The target was a YtkA-like domain-containing protein from Rhodobacterales, and the sequence used may represent only one domain of it. The site lay mainly on β-strands, where Thr87, Thr128 and Leu139 sat among acidic residues (Asp83, Asp85, Asp89) and basic ones (Arg137, Arg141), with Arg29 and Arg44 in loops.

Target sequence: MHWLLLVLLSIFALPDTAGAMDAIGKVRRERPADLDASTTVATRYGTLQASYETDFPELPLNSVHTWRLSLQDKNGLPVVGADIDLTADMPEHLHGMTTTPLIQESDTPGLYLVRGMNFHMPGYWEVTLDISGAGSRHLLRFNLIVGESQRAPEGRKADES

Starting binder, a 120-residue nanobody: QVQLQESGGGLVQPGGSLRLSCAASGSTGRILVMGWYRQAPGKQREQVATISLSGRTKYADSVKGRFTISRDNAKNTVYLQMNSLKPEDTAVYYCNAHSLDYEGDSDESWGQGTQVTVSS

In silico complex, binder last:
Amino acid sequence: MHWLLLVLLSIFALPDTAGAMDAIGKVRRERPADLDASTTVATRYGTLQASYETDFPELPLNSVHTWRLSLQDKNGLPVVGADIDLTADMPEHLHGMTTTPLIQESDTPGLYLVRGMNFHMPGYWEVTLDISGAGSRHLLRFNLIVGESQRAPEGRKADES
Amino acid sequence: QVQLQESGGGLVQPGGSLRLSCAASGSTGRILVMGWYRQAPGKQREQVATISLSGRTKYADSVKGRFTISRDNAKNTVYLQMNSLKPEDTAVYYCNAHSLDYEGDSDESWGQGTQVTVSS
Repeated sequence: MHWLLLVLLSIFALPDTAGAMDAIGKVRRERPADLDASTTVATRYGTLQASYETDFPELPLNSVHTWRLSLQDKNGLPVVGADIDLTADMPEHLHGMTTTPLIQESDTPGLYLVRGMNFHMPGYWEVTLDISGAGSRHLLRFNLIVGESQRAPEGRKADES
Repeated sequence: QVQLQESGGGLVQPGGSLRLSCAASGSTGRILVMGWYRQAPGKQREQVATISLSGRTKYADSVKGRFTISRDNAKNTVYLQMNSLKPEDTAVYYCNAHSLDYEGDSDESWGQGTQVTVSS
């Protein structure tokens, strides 16, 4: 009796794996078929544009790195003094980035250094930004493919059918 | 679409405390930022406190050290603990949420408001 109660409490591996940060409304979902992985994104009416660059030709897998994040307003002018909150997660796996990046405004107007980016698993990532700047709040999302060009298809022979 | 329901307002004496709650429901996307705004009679609505996806909080200068925003993801609820209340805190308090749908379009939702009155 006591043994069975303990087993029942542990059997389900507790499906309470929802992340504290984004549990509200979070649902596992598949990668979009027409994924736009551009390094430049804008709000629907162009009120803010964001772009990122790194020191690498491809986003590094399992390597802490810095993003250079550029913000422009609707007139193409740099957005200074922005307050930026960044999160990253993998919608297909309900996993989030294990580091918490530090965001610092650089001496170049509109350029922000995001130190401590790390994509620990290959695949589809979403980086969401909550930006207060240029007179309002802006929400933006980058879609990323990380590490898949560095991973050969495993072990499966071509299907001749 | 996100629906927001506030509770916990009321009448309290100066120096007292109240805890506001805001429950979110009906979301079909991700709620990225939740927060509290307030509007006193004859004044513009002002931001009081926000809490982001990463748990980062922001406060109006007038409430720093007295108010604390927090989030309970299991209940889809955000709280505002208000301590050391002053008559100037008297206002209607509104819950606010910013969400991003699966296509990348943002949306903003507001609660109906709850009255907080600080009076001797």

Numbering is sequential along each chain, and substitutions always refer to the binder. All structures and outcomes came from computed predictions, not measured affinities. Each design was built on, and compared with, the best so far, called the template.

## Design 1: H98L

His98, in CDR3, lay against target Arg137 and Leu139. The H98L variant was predicted to bind more tightly than the starting nanobody and became the template. Leu98 kept the Leu139 contact, and binder Thr50 gained a hydrogen bond to target Arg137. An aliphatic side chain probably suited the neighbouring leucine better than a polar ring did.

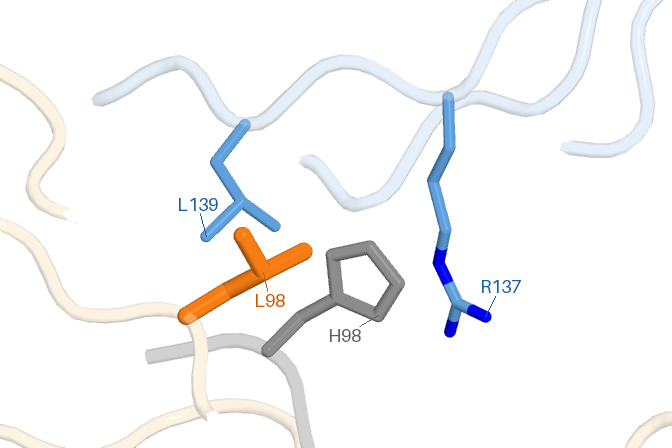
H98L beside target Arg137 and Leu139, with the old side chain gray, the new one orange and target residues blue. In every panel, a dashed line is a polar contact in that particular model; a bond that most other predictions lack is treated as absent in the text.

## Design 2: L32F

Leu32, in CDR1, touched target Leu139. Against the template, L32F gave stronger predicted binding and was carried forward. The pose shifted, Phe32 spanned target Thr87, Thr128 and Leu139, and binder Arg30 formed a salt bridge with target Asp89. The ring plausibly covered more of the nonpolar surface offered by the leucine and the threonine methyl groups.

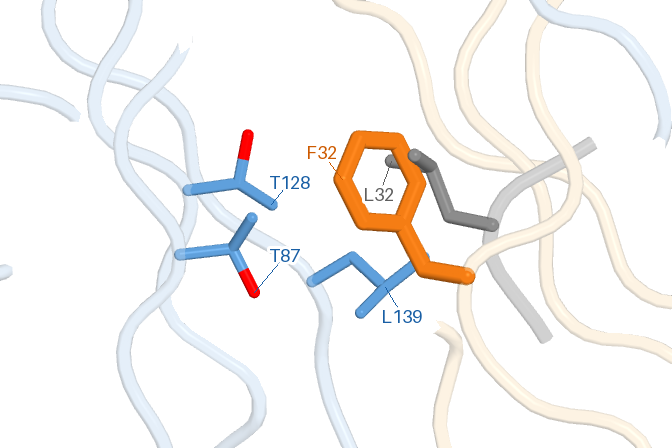
L32F with target Thr87, Thr128 and Leu139.

## Design 3: R30I+E103G

Arg30 in CDR1 paired with target Asp89 but lay near the like-charged Lys26, while Glu103 in CDR3 grazed target Arg141. With R30I+E103G, modelled binding was essentially unchanged, and the template stood. In a shifted pose, Ile30 only brushed target Arg29, and Gly103 remained marginal. Relief of repulsion may have offset the lost salt bridge.

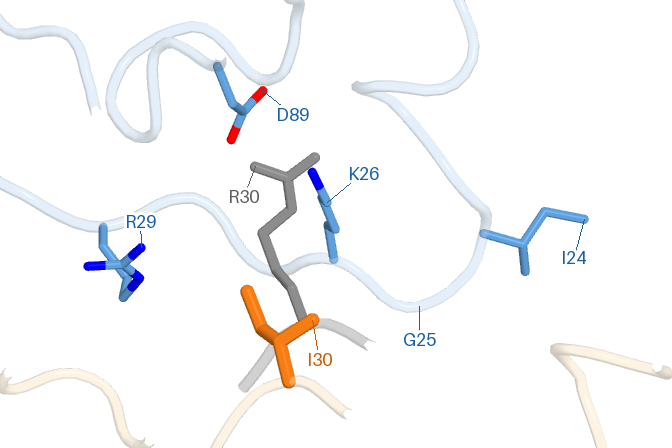
R30I with target Gly25, Lys26, Arg29 and Asp89.

## Design 4: G29F

Gly29, in CDR1, had no consistent contact with the target. Predicted binding deteriorated after G29F, and the template was retained. Phe29 found no steady partner either, so the contacts did not explain the loss.

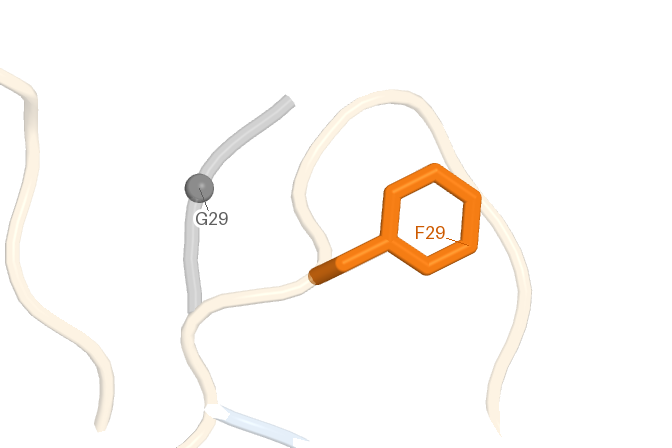
G29F, with the old binder laid onto the new pose and no target residue close enough to draw.

## Design 5: L98W+Y102W

In CDR3, Leu98 now rested on target Arg137 and Leu139, while Tyr102 lay against target Arg29 and hydrogen-bonded through its backbone to Arg141. With L98W+Y102W, binding was expected to decrease, and the pair was set aside. Both tryptophans kept the packing partners, but the backbone bond disappeared. The added bulk apparently gained nothing, although neither substitution could be blamed individually.

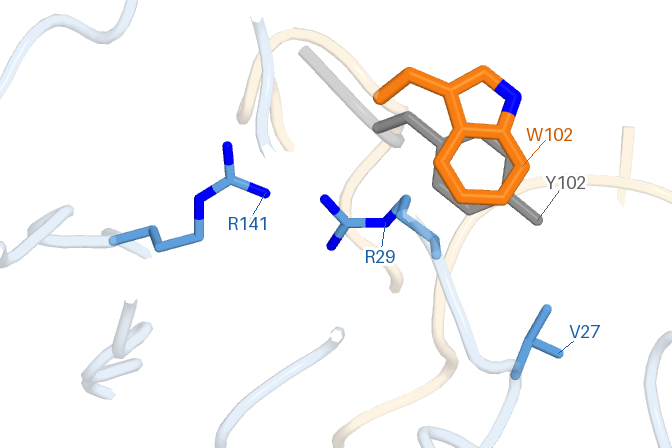
Y102W with target Val27, Arg29 and Arg141.

## Design 6: S54T

Ser54, in CDR2, made no stable contact with the target. The S54T variant was dropped, as it was predicted to bind less well. Thr54 only skimmed target Thr87, and the pose moved. CDR3 gained hydrogen bonds to the target backbone but lost contacts from Leu100 and Tyr102, an exchange that seemed unfavourable in this template.

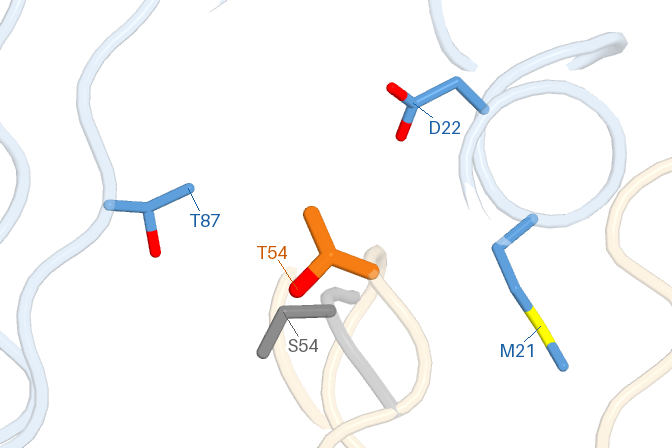
S54T with target Met21, Asp22 and Thr87.

## Design 7: G29F+R56K

Gly29 in CDR1 still lacked a partner, and Arg56 in CDR2 had only a glancing contact with target Asp85. The G29F+R56K variant was predicted to bind more tightly and became the template. The pose shifted, Lys56 formed a salt bridge with target Asp83, and Phe29 settled against target Arg29. Binder Thr28 also gained contacts with target Gly25 and Val27. Since G29F alone had been unfavourable, the lysine's charge pairing probably made the difference, perhaps by supporting a pose in which the ring was useful.

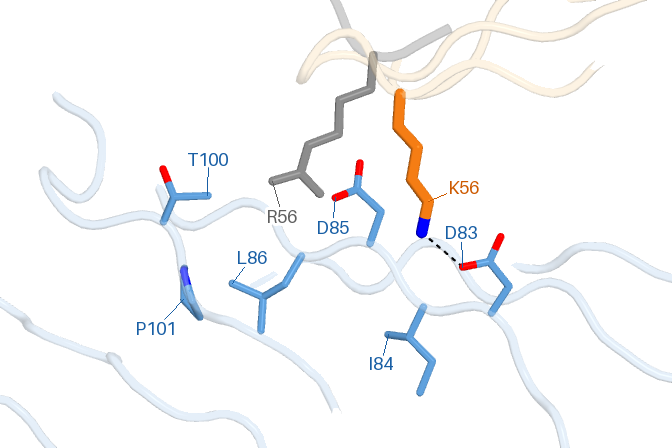
R56K with target Asp83, Ile84, Asp85 and Leu86.

## Design 8: S99P+G104R

Ser99 and Gly104, both in CDR3, lightly touched target Leu139 and Arg141, respectively. Relative to the template, S99P+G104R gave far weaker predicted binding and was discarded. No reliable pose emerged, leaving the cause uncertain. Proline could have distorted the loop, and arginine would have brought bulk and positive charge towards the target's own arginines.

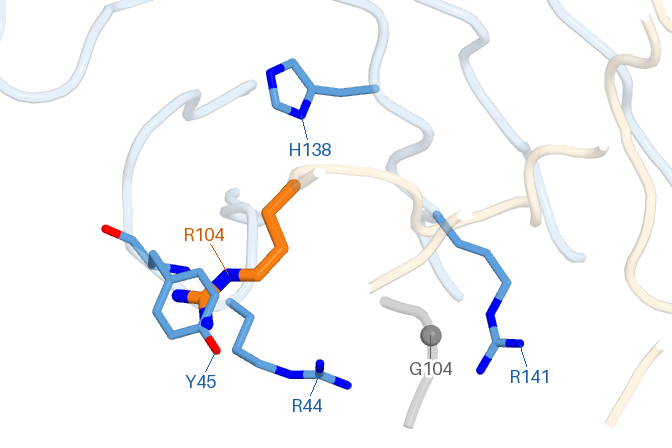
G104R, laid onto the earlier design's pose, with target Arg44, Tyr45, His138 and Arg141.

## Design 9: F32Y

Phe32 in CDR1 covered target Thr87, Thr128 and Leu139. Introducing F32Y weakened modelled binding, so phenylalanine stayed. Tyr32 hydrogen-bonded to target Thr128 but left Thr87, and the shifted pose cost binder Thr28 its contacts. The new bond apparently did not repay the cost of accommodating a hydroxyl on this patch.

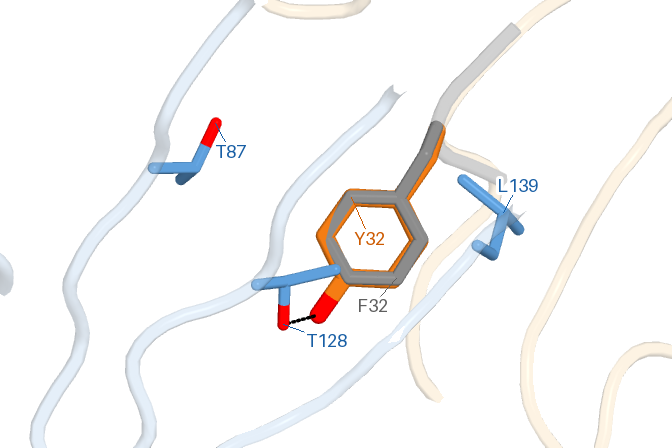
F32Y with target Thr87, Thr128 and Leu139.

## Design 10: S52T

Ser52, in CDR2, hydrogen-bonded to target Asp85. Computed binding declined after S52T, which was not kept. Thr52 made only faint contact with target Asp85, Asp130 and Arg137, and binder Thr28 and Phe29 lost contacts as the pose moved. The extra methyl group probably hindered placement of the hydroxyl in a confined space.

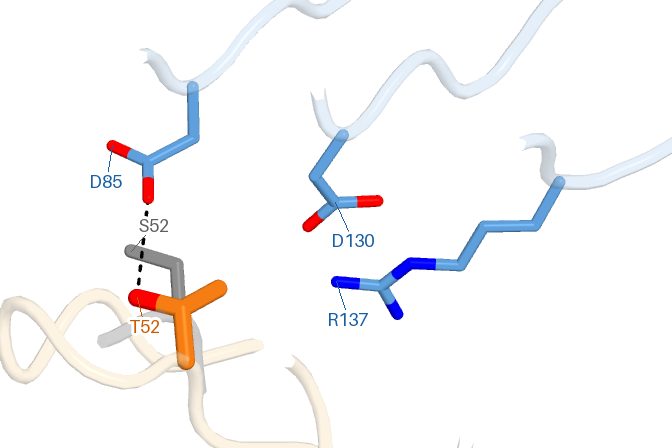
S52T with target Asp85, Asp130 and Arg137.

## Design 11: V33A+L100W

Val33 in CDR1 lay against target Arg137, and Leu100 in CDR3 against target Thr128, Leu139 and Arg141. With V33A+L100W, binding was expected to fall sharply, and the template remained. Ala33 scarcely reached the target, whereas Trp100 kept the leucine's partners in a shifted pose that lost the contacts of binder Thr28 and Phe29. Lost packing at one position, excess bulk at the other, or both could have been responsible.

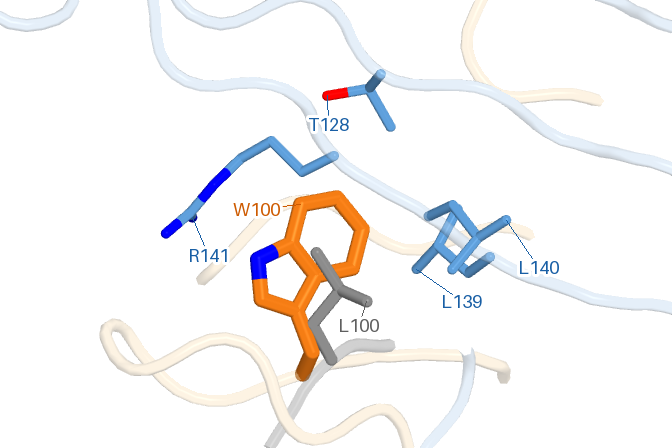
L100W, with the old binder laid onto the new pose, beside target Thr128, Leu139, Leu140 and Arg141.

## Design 12: L100A+D101N

Next to Leu100 and its contacts with target Thr128, Leu139 and Arg141, Asp101 of CDR3 formed a salt bridge with target Arg44. The L100A+D101N variant, predicted to bind much less well, was rejected. The pose changed, leaving Ala100 just in reach of target Leu139 and Asn101 brushing target Arg141. Removing nonpolar packing and a charge pair together probably explained the decline, though their shares were unresolved.

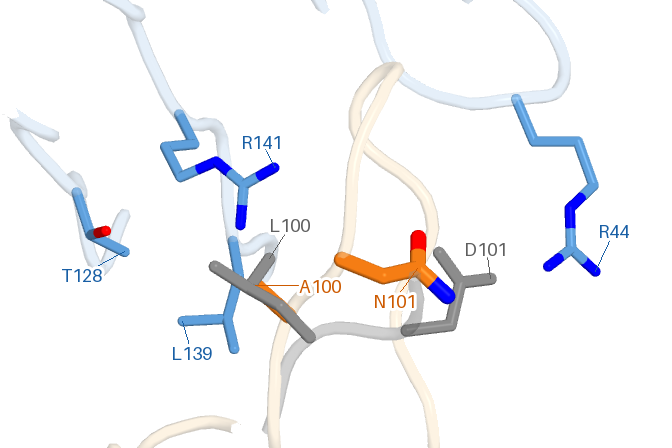
L100A+D101N with target Arg44, Thr128, Leu139 and Arg141.

## Design 13: S106A

Ser106, in CDR3, hydrogen-bonded to the backbone of target Leu139. The S106A variant was predicted to bind about as tightly as the template, which was left in place. Ala106 had no lasting contact, suggesting that the bond contributed little, perhaps because water could satisfy the same groups.

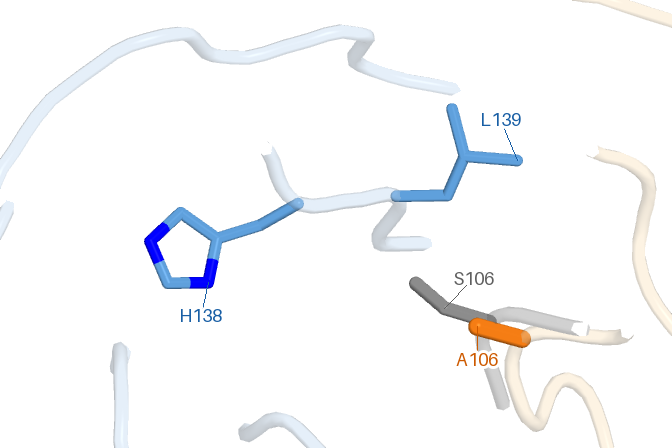
S106A with target His138 and Leu139.

## Design 14: S52W

Ser52 in CDR2 still held its hydrogen bond to target Asp85. Compared with the template, S52W gave far weaker modelled binding and was abandoned. The variant could not be placed with confidence. As with threonine, the likely difficulty was a larger side chain in a small, polar space.

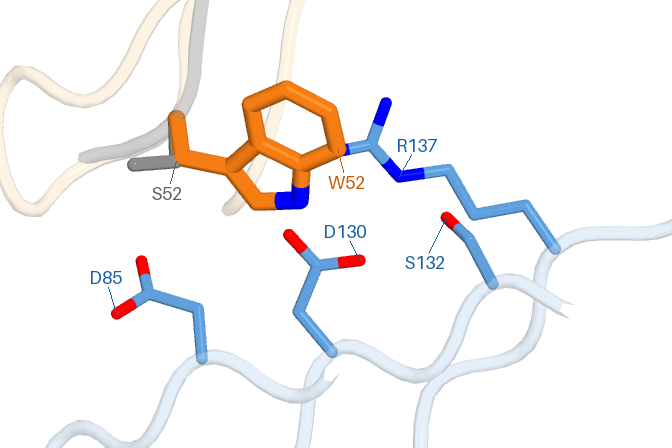
S52W, laid onto the earlier design's pose, with target Asp85, Asp130, Ser132 and Arg137.

## Design 15: S54T+D105K

In this template, Ser54 of CDR2 hydrogen-bonded to target Asp85, and Asp105 of CDR3 formed a salt bridge with target Arg44. Introducing S54T+D105K improved predicted binding, and both were carried forward. Thr54 kept the hydrogen bond and added packing against Asp85. Lys105 bonded to the backbone of target Ala42, while binder Gly104 and Ser106 gained backbone hydrogen bonds with target Arg141 and Arg44. These gains seemingly outweighed the loss of the salt bridge, the Thr28 contacts and the reach of Phe32 to target Thr87. Unlike in design 6, position 54 already engaged Asp85, which may explain why threonine now fitted.

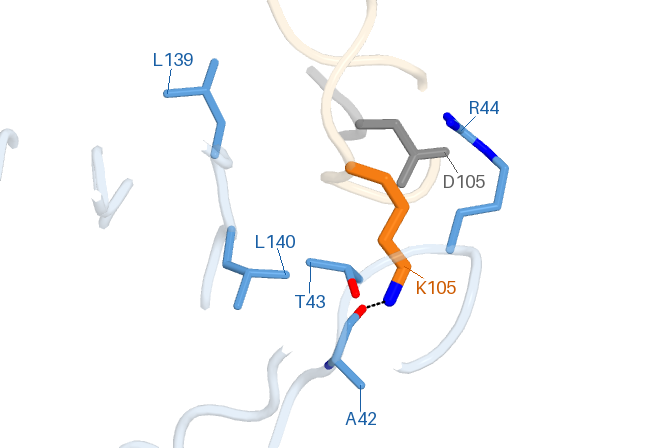
D105K with target Ala42, Thr43, Arg44, Leu139 and Leu140.

## Design 16: T54S

Thr54 in CDR2 both hydrogen-bonded to and rested on target Asp85. Predicted binding deteriorated after the reversion T54S, so threonine was retained. Ser54 preserved the hydrogen bond but not the packing, and binder Gly104 lost its bond to target Arg141. This isolated a contribution from the threonine's methyl group, at least in a template containing Lys105.

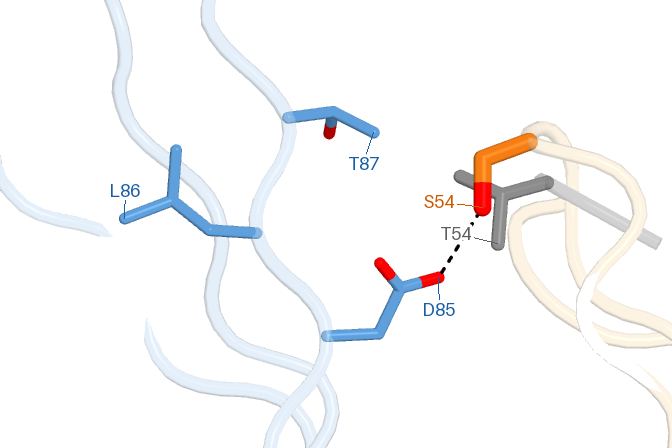
T54S with target Asp85, Leu86 and Thr87.

## Design 17: L53K+L98K

Leu53 in CDR2 sat on target Thr87, and Leu98 in CDR3 on target Leu139. With L53K+L98K, binding was expected to decrease greatly, and the template was kept. Lys53 had no steady contact, while Lys98 left Leu139 for target Arg137, bonding to its backbone. The shifted pose also broke the salt bridge between binder Arg30 and target Asp89. Charged side chains were probably poor replacements on this nonpolar patch, although the two were not tested separately.

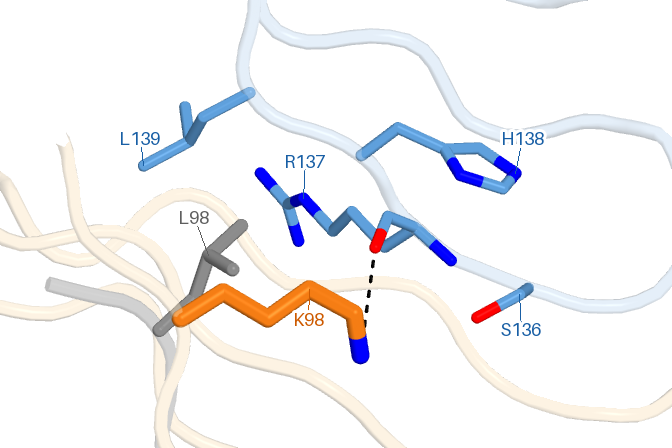
L98K, with the old binder laid onto the new pose, beside target Ser136, Arg137, His138 and Leu139.

## Design 18: F29Y

Phe29, in CDR1, lay against target Arg29. The F29Y variant was predicted to bind far less well and was not adopted. Tyr29 kept that contact, but the pose shifted, and binder Gly104 and Ser106 lost hydrogen bonds to target Arg141 and Leu139. The local contacts did not show why one hydroxyl had so large an effect.

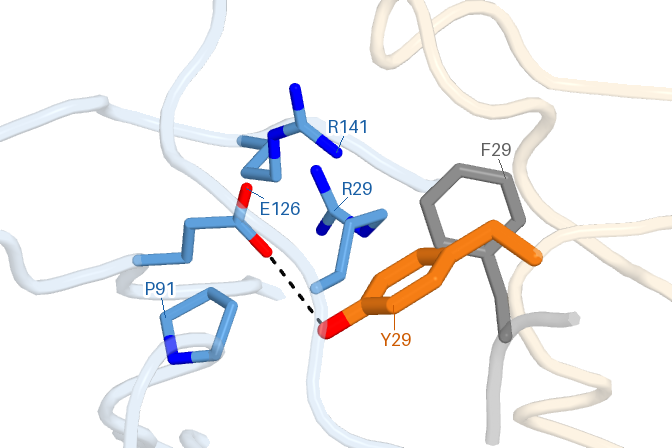
F29Y with target Arg29, Pro91, Glu126 and Arg141.

## The resulting binder

The best binder was design 15, which differed from the start by G29F+L32F+S54T+R56K+H98L+D105K. It had a confidently modelled interface and was predicted to bind far better than the starting nanobody.

Final sequence: QVQLQESGGGLVQPGGSLRLSCAASGSTFRIFVMGWYRQAPGKQREQVATISLTGKTKYADSVKGRFTISRDNAKNTVYLQMNSLKPEDTAVYYCNALSLDYEGKSDESWGQGTQVTVSS

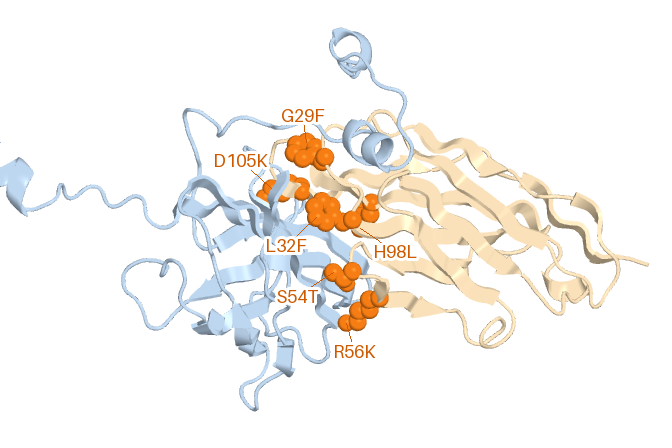
The final complex, with the target pale blue, the binder pale orange and side chains that differ from the start as orange spheres.

The predictions favoured nonpolar cover of the patch around target Leu139, Thr128 and Thr87, supplied by binder Phe32, Leu53, Leu98 and Leu100, with Val33 against target Arg137. The acidic stretch of the target favoured lysines at binder positions 56 and 58 facing Asp83, with a small serine at 52 and a threonine at 54 bonding to Asp85. On the basic side, binder Asp101 paired with target Arg44, and residues 104 to 106 formed hydrogen bonds involving backbone groups. Phe29 and Thr54 appeared only in favoured designs that also carried Lys56, so their value seemed to depend on context, while the side chains of Arg30 and Ser106 appeared replaceable.

The predictions argued against enlarging Ser52 or adding a hydroxyl to Phe29 or Phe32. Less certainly, because these substitutions came in pairs, they also disfavoured lysine, tryptophan or alanine in place of the interface leucines, and proline at 99 combined with arginine at 104.